Mutating a nanobody against a cupin protein

The surface this nanobody covers is a patch of beta strands and neighboring loops on a cupin domain-containing protein from Pseudomonadota. It offers nonpolar methionine, leucine and valine side chains, along with a histidine and charged glutamates and arginines.

Target sequence: MALQHAQSGEIIRPLSAEPQAELRSQALVSTPSLEIMRLVLKAGHVVPSHAVAGPITIHCLQGVIEVQAEGRWQRLHNNELMYLAENAEHALQVIADTVTLVTIQRLPRGF

Starting nanobody: QVQLQESGGGLVQAGGSLTLSCAVSGLISSNYVMGWFRQAPGKEREFVAAIDWSSGRTYYTDSVKGRFTISRDNAKNTVFLQMNSLKPEDTAVYYCAATKGGSSSSFIFGVGDYYWGQGTQVTVSS

The predicted pose of the binder on its target:
């Protein structure tokens, strides 16, 4: 049916899937000011360098990922989180199969 | 309703160029991210290029950087993909896409809710 994003006050369970579905990458919250994505990625997956206008967090819930930012690669393990300032360039590579949350604060476009 | 119409695909020799275009109707917000994905036979659809409509900021997958350029014509609500120095590995169906309410990151990850065109075939012969 229609795409389902969490409503205000609803509980999100990022590590759970519908009984008849595999856990997959999807947007969990998408509003004009905030986006939360769940990424379900296999070891070896690479996300090219990019930047987002607003600040973000990258929160590894399960697995191991590496994030390149500020000129170096750093590893995130279970339940570790990295904050990145607005416009910070970053790339990502998956070291062990991951479920990772990315939260993005969307900044209004300048006038 | 939002509609996306691609054109410009075709057969081209390696080293050649093509320009894809995507005309968009029905969009009413300046917060869209638009761009292109491609899908080769037997492969997953992959991100190629995107442009943030409001800021004009562009993004490319590594394999096309320096060869492909995404641009826009605001007056015509049209997005272009200039493809230069084409290689046989660029052969794919190219899909125009626009976010319904995502970000450049969601576009790059291929995660989100999109409006899709029907696709245009690009074939690069050696």
């Amino acid at each position: 049916m229609a795409l389902q994003h969490a409503q205000s006050g609803e509980i999100i369970r990022p590590l759970s899937a519908e009984p008849q579905a595999e856990l997959r990458s999807q947007a969990l919250v998408s509003t004009p000011s905030l986006e939360i994505m769940r990424l379900v990625l296999k070891a070896g997956h690479v996300v090219p360098s990019h930047a987002v206008a607003g600040p973000i967090t990258i929160h590894c819930l399960q697995g191991v990922i590496e994030v390149q930012a500020e000129g170096r690669w750093q590893r995130l393990h279970n339940n570790e989180l990295m904050y990145l300032a607005e416009n910070a360039e970053h790339a990502l590579q998956v070291i062990a199969d991951t479920v990772t949350l990315v939260t993005i604060q969307r900044l209004p476009r300048g006038f | 309703q939002v509609q996306l119409q691609e054109s410009g695909g075709g057969l081209v020799q390696a080293g050649g160029s093509l320009t894809l275009s995507c005309a968009v109707s029905g969009l009413i917000s300046s917060n869209y991210v638009m761009g292109w994905f491609r899908q080769a036979p037997g492969k997953e659809r992959e991100f190629v290029a995107a442009i943030d409509w409001s800021s004009g900021r562009t993004y490319y997958t590594d394999s096309v950087k320096g060869r492909f350029t995404i641009s826009r014509d605001n007056a015509k609500n049209t997005v272009f993909l200039q493809m230069n120095s084409l290689k046989p590995e660029d052969t794919a169906v190219y899909y125009c896409a626009a976010t319904k309410g995502g970000s450049s990151s969601s576009f790059i990850f291929g995660v989100g809710d999109y409006y899709w065109g029907q696709g245009t075939q690009v074939t690069v012969s050696s």

Residues are numbered sequentially along each chain, with no antibody numbering scheme. All structures and binding effects here are computed estimates, untested by experiment.

At the start, the binder's third variable loop, CDR3, makes most of the contacts, with help from CDR2. Each design mutates the best binder so far, called the parent, and its mutations are carried forward only if predicted binding improves.

We begin in CDR2, where binder Ser54 rests against target Arg109. Might the Ser54Gln design be expected to bind more poorly?

Result: No; predicted binding is similar. The longer glutamine only grazes target Arg109 and Gly110, so its extra reach seems to buy little.

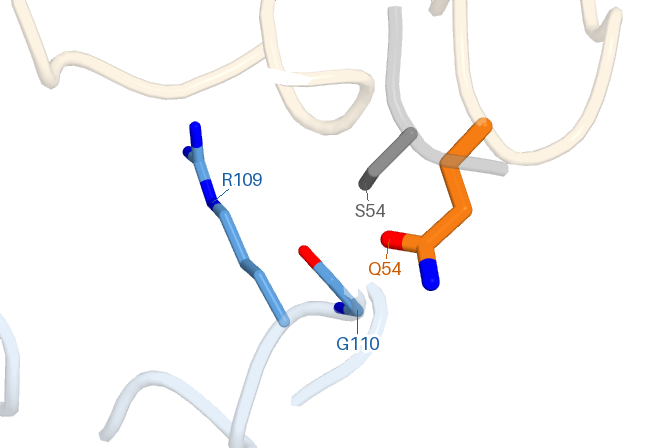
Ser54Gln beside target Arg109 and Gly110, with the old side chain gray, the new one orange and target residues blue. Each close-up shows one of several predicted models, with close polar atoms joined by dashes; the text goes by what most predictions agree on, which may be fewer bonds.

Ser54Ala removes the hydroxyl from that same serine beside target Arg109. In the model, does this tighten or loosen the complex?

Result: Neither; modeled binding is about the same. Alanine keeps no steady hold on the target, suggesting that the serine's contact contributes little in this parent.

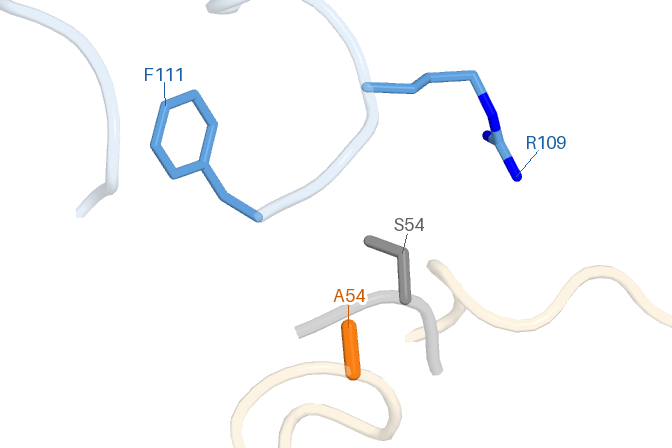
Ser54Ala with target Arg109 and Phe111.

In CDR3, binder Phe109 lies against target Met37, Leu39 and Val47, while binder Asp113 has no steady partner. Should we worry that Phe109Tyr+Asp113Gly might wreck binding?

Result: No, it is predicted to leave binding much as it is. Tyrosine keeps those contacts and also reaches target His50, Leu92 and Val102, while binder Phe47 meets target Pro48. The cost of burying a hydroxyl may offset the wider contact, though the two mutations cannot be separated.

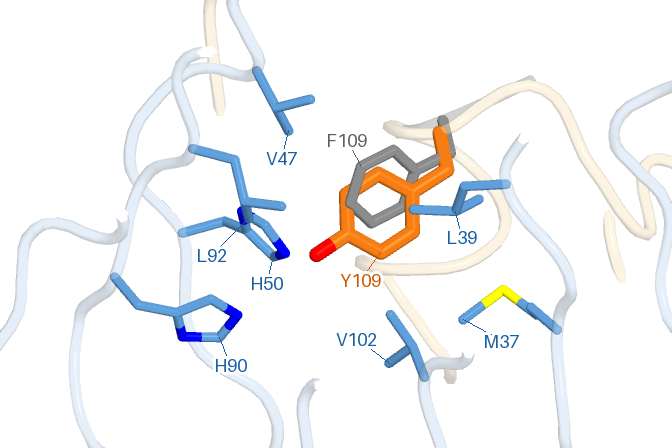
Phe109Tyr among target Met37, Leu39, Val47, His50, Leu92 and Val102.

Binder Gly102, in CDR3, makes a backbone hydrogen bond to target Arg106. Would we expect Gly102Ser to weaken binding?

Result: Yes, poorer binding is expected. The model finds no reliable placement for the nanobody. Glycine fits tight spaces and allows unusual backbone angles, and the loop may need either property here.

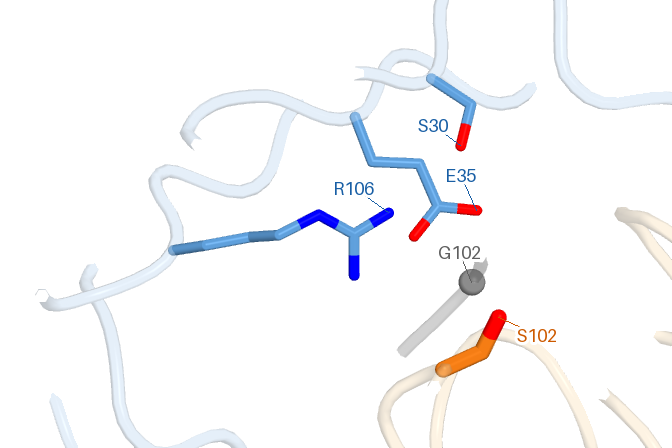
Gly102Ser near target Ser30, Glu35 and Arg106.

Gly102Leu+Ile108Thr changes that glycine and also CDR3's Ile108, which leans on target Pro48 and His50. Does the modeled complex become tighter or looser?

Result: It loosens in the model, and its arrangement is uncertain. Leucine may crowd the loop, and threonine offers less nonpolar surface than isoleucine; either could be responsible.

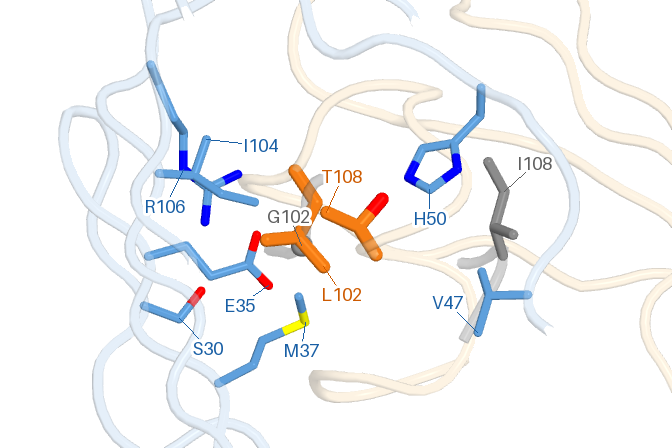
Gly102Leu+Ile108Thr laid onto the parent's pose, with target Glu35, Met37, Val47, His50 and Arg106.

Phe109Lys replaces the binder's ring against target Met37, Leu39 and Val47 with a long, flexible side chain. Is there reason to fear for binding?

Result: Yes, binding is predicted to worsen. No dependable pose emerges, plausibly because lysine's charge is costly to bury among nonpolar side chains.

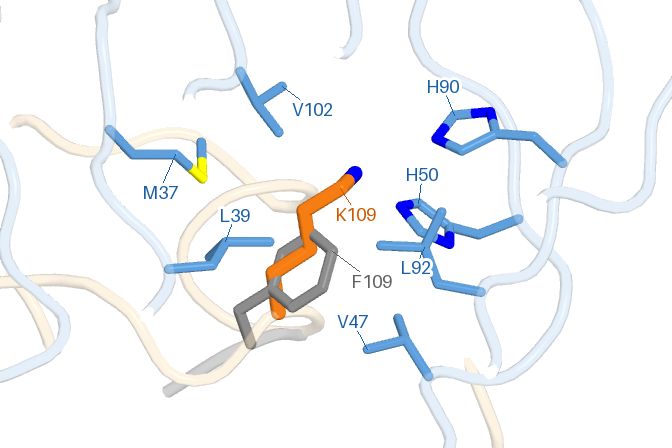
Phe109Lys with target Met37, Leu39, Val47 and His50.

Binder Ser104, in CDR3, only brushes target Ala51 and Val52. Might Ser104Ile be expected to bind less well?

Result: No; it is predicted to bind better, and it becomes the parent. Isoleucine settles against target His50, and its branched hydrocarbon probably covers that ring as the small, polar serine cannot.

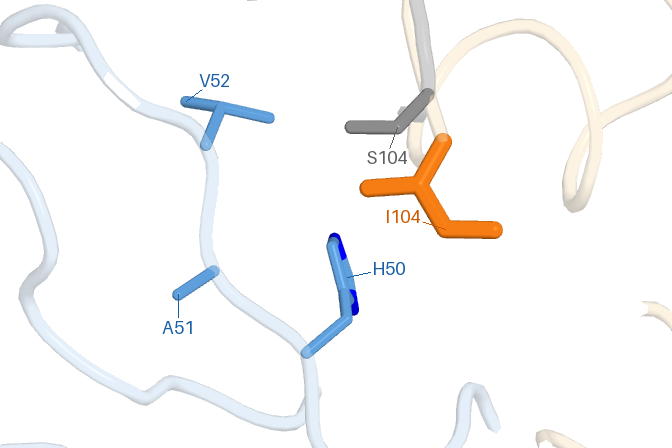
Ser104Ile beside target His50, Ala51 and Val52.

Val33Tyr+Ile104Ser enlarges a CDR1 valine that has no steady target contact and returns the isoleucine on target His50 to serine. Does the pair tighten or loosen the computed complex?

Result: It loosens the computed complex greatly, leaving no trustworthy pose. Giving up the isoleucine probably contributes, but this design cannot tell us what the tyrosine does alone.

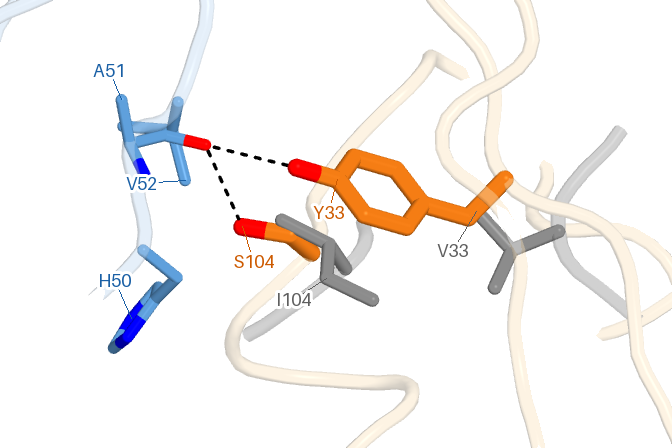
Val33Tyr+Ile104Ser, with target His50, Ala51 and Val52.

Gly102Tyr puts an aromatic residue where the binder's backbone bonds to target Arg106. Should that concern us?

Result: Yes, predicted binding is far worse, and the nanobody cannot be placed with confidence. Since even serine is unfavorable here, the position likely depends on glycine's small size or flexibility.

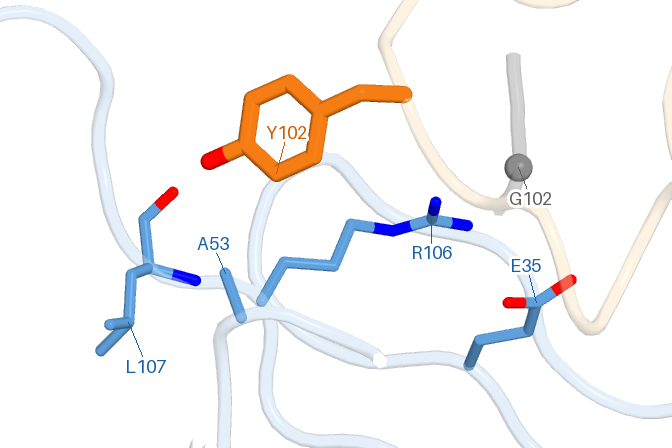
Gly102Tyr laid onto the parent's pose, near target Glu35, Ala53, Arg106 and Leu107.

Binder Ile104 presses on target His50, and its CDR3 neighbor Ser105 hydrogen-bonds to the same histidine. Is poorer binding to be expected from Ile104Met+Ser105Phe?

Result: Yes, weaker binding is expected, with no well-defined pose. Phenylalanine cannot supply serine's hydrogen bond, and methionine is floppier than isoleucine, so both may disturb the grip on the histidine.

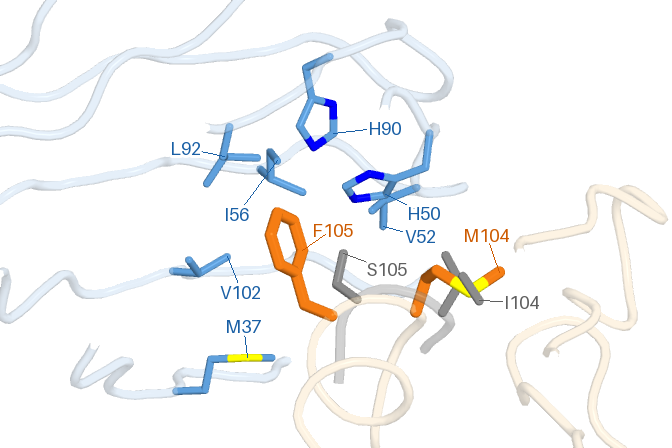
Ile104Met+Ser105Phe with target Met37, His50, Val52 and His90.

In CDR3, binder Thr99 has no steady target contact, while Phe109 in this parent touches target Met37, Leu39, Leu41 and Val47. In the model, does Thr99Asp+Phe109Leu strengthen or weaken the complex?

Result: It strengthens the modeled complex, and both mutations join Ile104 in the parent. Asp99 forms a salt bridge with target Arg109. Leu109 still covers target Met37, Leu39 and Val47, though not Leu41, and binder Ile108 gains contact with target Val47. The charge pairing, a better nonpolar fit, or both could explain the gain.

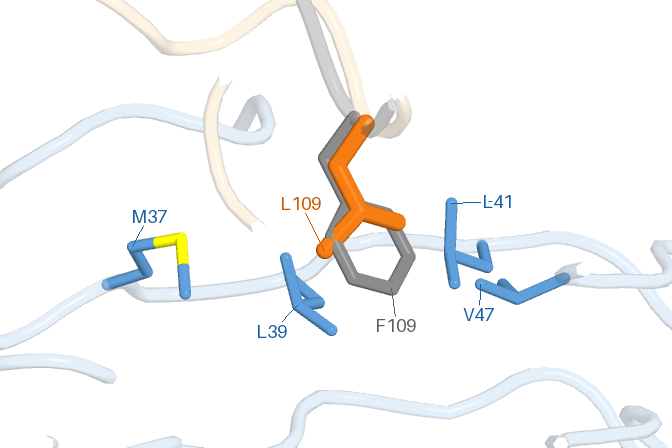
Phe109Leu with target Met37, Leu39, Leu41 and Val47.

Binder Tyr59 in CDR2 and Ile104 in CDR3 both lie against target His50. Need we worry about Tyr59Met+Ile104Trp?

Result: Yes, binding is predicted to fall sharply, and the model settles on no convincing complex. Losing tyrosine's ring while adding a bulky tryptophan may spoil the fit around the histidine.

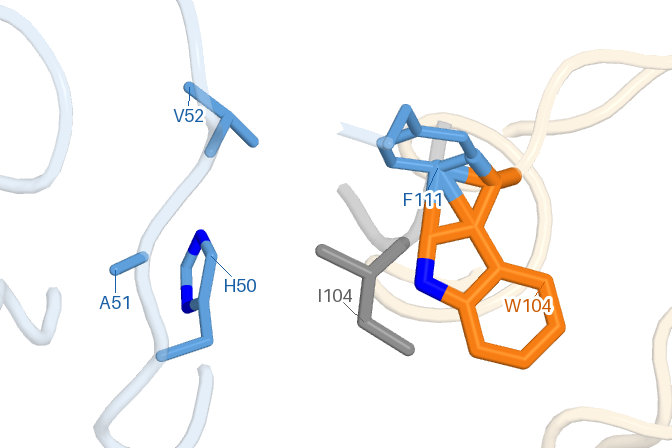
Ile104Trp near target His50, Ala51, Val52 and Phe111.

Binder Asp99 pairs with target Arg109, and binder Ile104 touches target His50. Might Asp99Thr+Ile104Gly be expected to bind more poorly?

Result: Yes, much poorer binding is expected, without a reliable pose. Threonine has no charge and glycine no side chain, so the design presumably gives up both interactions at once.

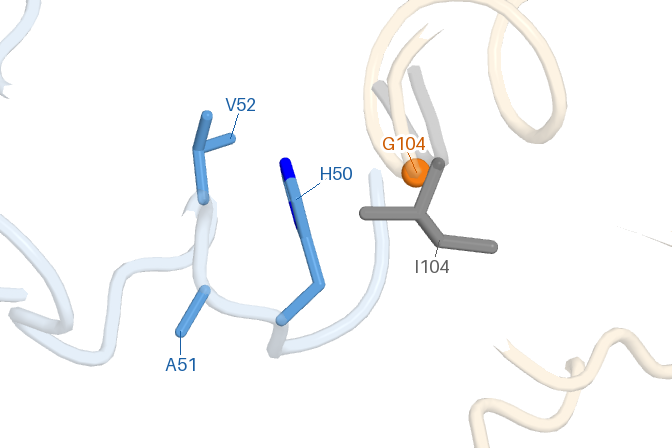
Ile104Gly beside target His50, Ala51 and Val52.

Binder Asn31, in CDR1, just reaches target Arg109, while binder Tyr59 rests on target His50. Does Asn31Asp+Tyr59Leu make the modeled complex tighter or looser?

Result: Much looser in the model, with the binding geometry unresolved. Both designs that replace Tyr59 fare badly, which suggests its ring matters, but each carries a second mutation.

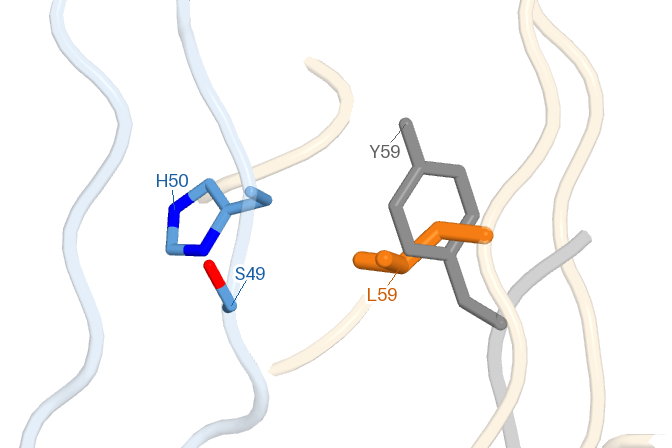
Tyr59Leu with target Ser49 and His50.

In CDR3, binder Ser103 hydrogen-bonds to target Glu35, and binder Ser105 to target His50. Should we fear that Ser103Trp+Ser105Leu will spoil binding?

Result: Yes, a large loss is predicted, and no credible pose is found. Two small hydroxyl groups give way to bulky, largely nonpolar side chains, probably costing hydrogen bonds and crowding the interface.

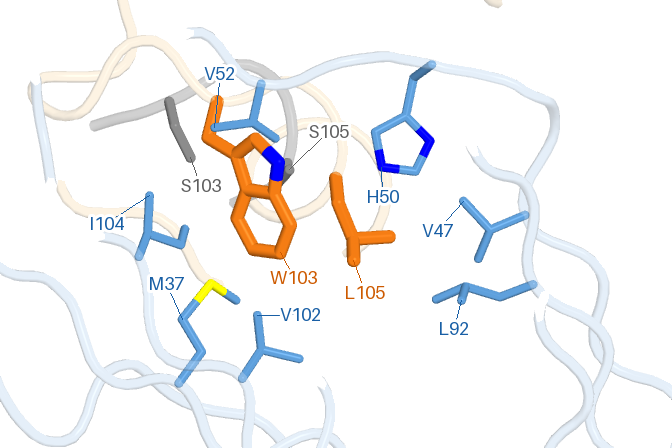
Ser103Trp+Ser105Leu with target Met37, Val47, His50 and Val52.

Binder Ser106, also in CDR3, offers another hydrogen bond to target Glu35. Would Ser106Gly be expected to bind less well?

Result: Yes, predicted binding is poorer. Glycine loses the bond and merely skims target Met37. Binder Ile108 also loses contact with target Val47, and binder Leu109 with target Met37, so the serine may help hold the neighboring stretch of loop in place.

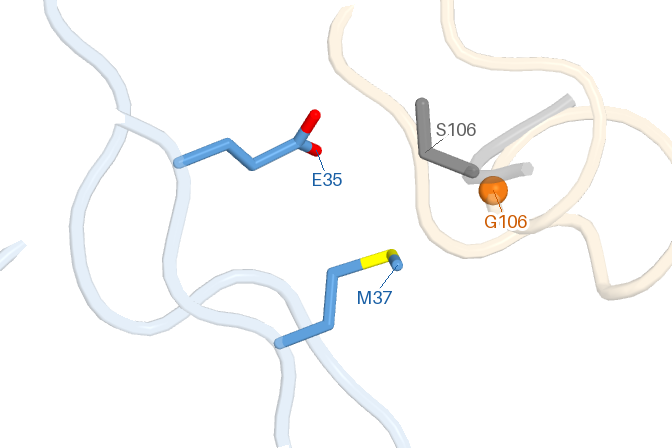
Ser106Gly beside target Glu35 and Met37.

Ser105Gly changes only the binder serine that bonds to target His50. Does it tighten or loosen the computed complex?

Result: The computed complex loosens. Glycine makes only glancing contact with target His50 and Val52. Binder Ser106 now touches target Met37, but binder Ile108 slips off target Val47. The hydroxyl itself seems useful, since a smaller residue fares poorly here, as do the designs with larger nonpolar ones.

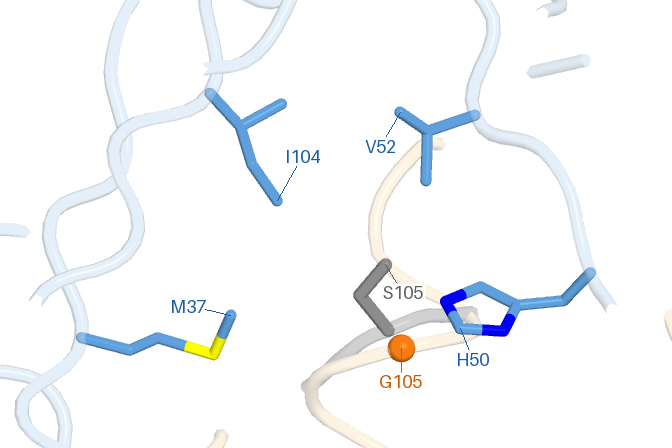
Ser105Gly with target Met37, His50, Val52 and Ile104.

In CDR3, binder Gly101 makes a backbone hydrogen bond to target Arg106, and binder Val111 sits against target Ser25, Gln26 and Met37. Is Gly101Leu+Val111Leu a cause for worry?

Result: No, predicted binding stays about level, and the parent is retained. Leu101 lies against target Thr31 and Arg106, perhaps making up for the lost hydrogen bond, while Leu111 keeps valine's partners.

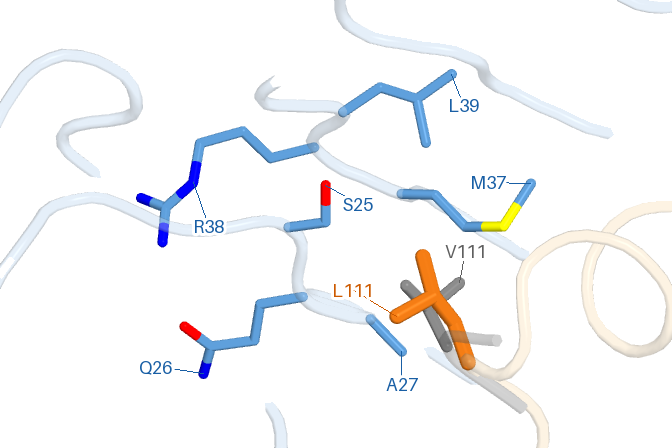
Val111Leu among target Ser25, Gln26, Ala27 and Met37.

Binder Val33, in CDR1, still has no steady contact with the target. Might Val33Tyr alone be expected to weaken this parent's binding?

Result: No; better binding is predicted, and the mutation is kept. Tyrosine hydrogen-bonds to target Arg109, which also gains a salt bridge from binder Asp52 and a hydrogen bond from binder Ser54. Binder Ser103 adds a backbone hydrogen bond to target Glu35. The tyrosine may steady the arginine where CDR2 can reach it. The earlier design containing Val33Tyr lacks Ile104, Asp99 and Leu109, so a poor result in one combination need not rule out a mutation in another.

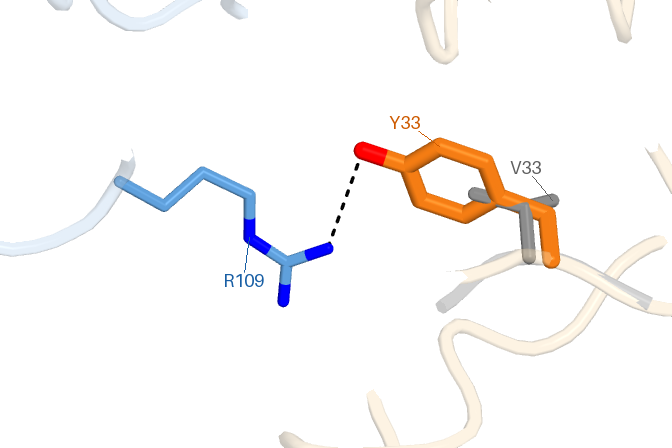
Val33Tyr beside target Arg109.

The best design overall carries Val33Tyr+Thr99Asp+Ser104Ile+Phe109Leu. It is predicted to bind far better than the starting nanobody, and its interface is modeled with confidence.

Final nanobody: QVQLQESGGGLVQAGGSLTLSCAVSGLISSNYYMGWFRQAPGKEREFVAAIDWSSGRTYYTDSVKGRFTISRDNAKNTVFLQMNSLKPEDTAVYYCAADKGGSISSFILGVGDYYWGQGTQVTVSS

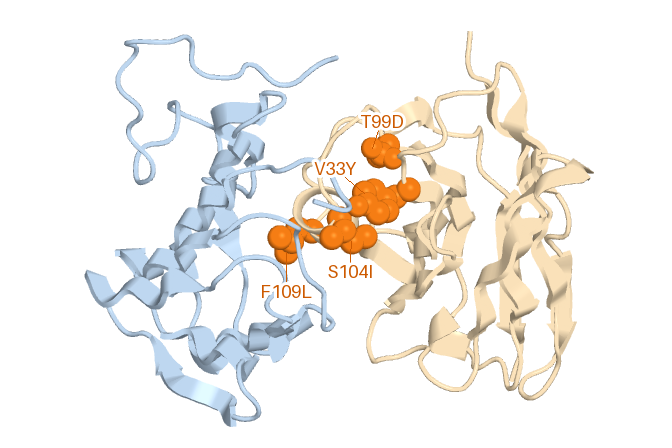
The whole final complex, with the target pale blue, the binder pale orange and the side chains that differ from the start as orange spheres.

So what does this target want from a binder? The predictions favor a CDR3 with glycine at 102 and small hydrogen-bonding residues after it: Ser103 and Ser106 for target Glu35, and Ser105 for target His50. Single mutations support the choices at 102, 105 and 106, while 103 is changed only in a pair. Around target His50 they favor close packing from binder Ile104 and, on less direct evidence, Tyr59 and Ile108. Target Met37, Leu39 and Val47 suit an uncharged, largely nonpolar side chain at binder position 109, with another close by at 111.

The target's charged residues are best met, in these models, by polar partners. Target Arg109 engages binder Tyr33, Asp52 and Ser54, and target Glu89 pairs with binder Arg57. Binder Asp99 is retained, but its salt bridge is not among the final contacts, so its own contribution is uncertain.

The predictions argue against adding a side chain at binder position 102, placing lysine at 109, or stripping the hydroxyl from 105 or 106. Every design that gives up Tyr59 or Ile104 is also predicted to bind more poorly, though always alongside another mutation, so both are best left in place.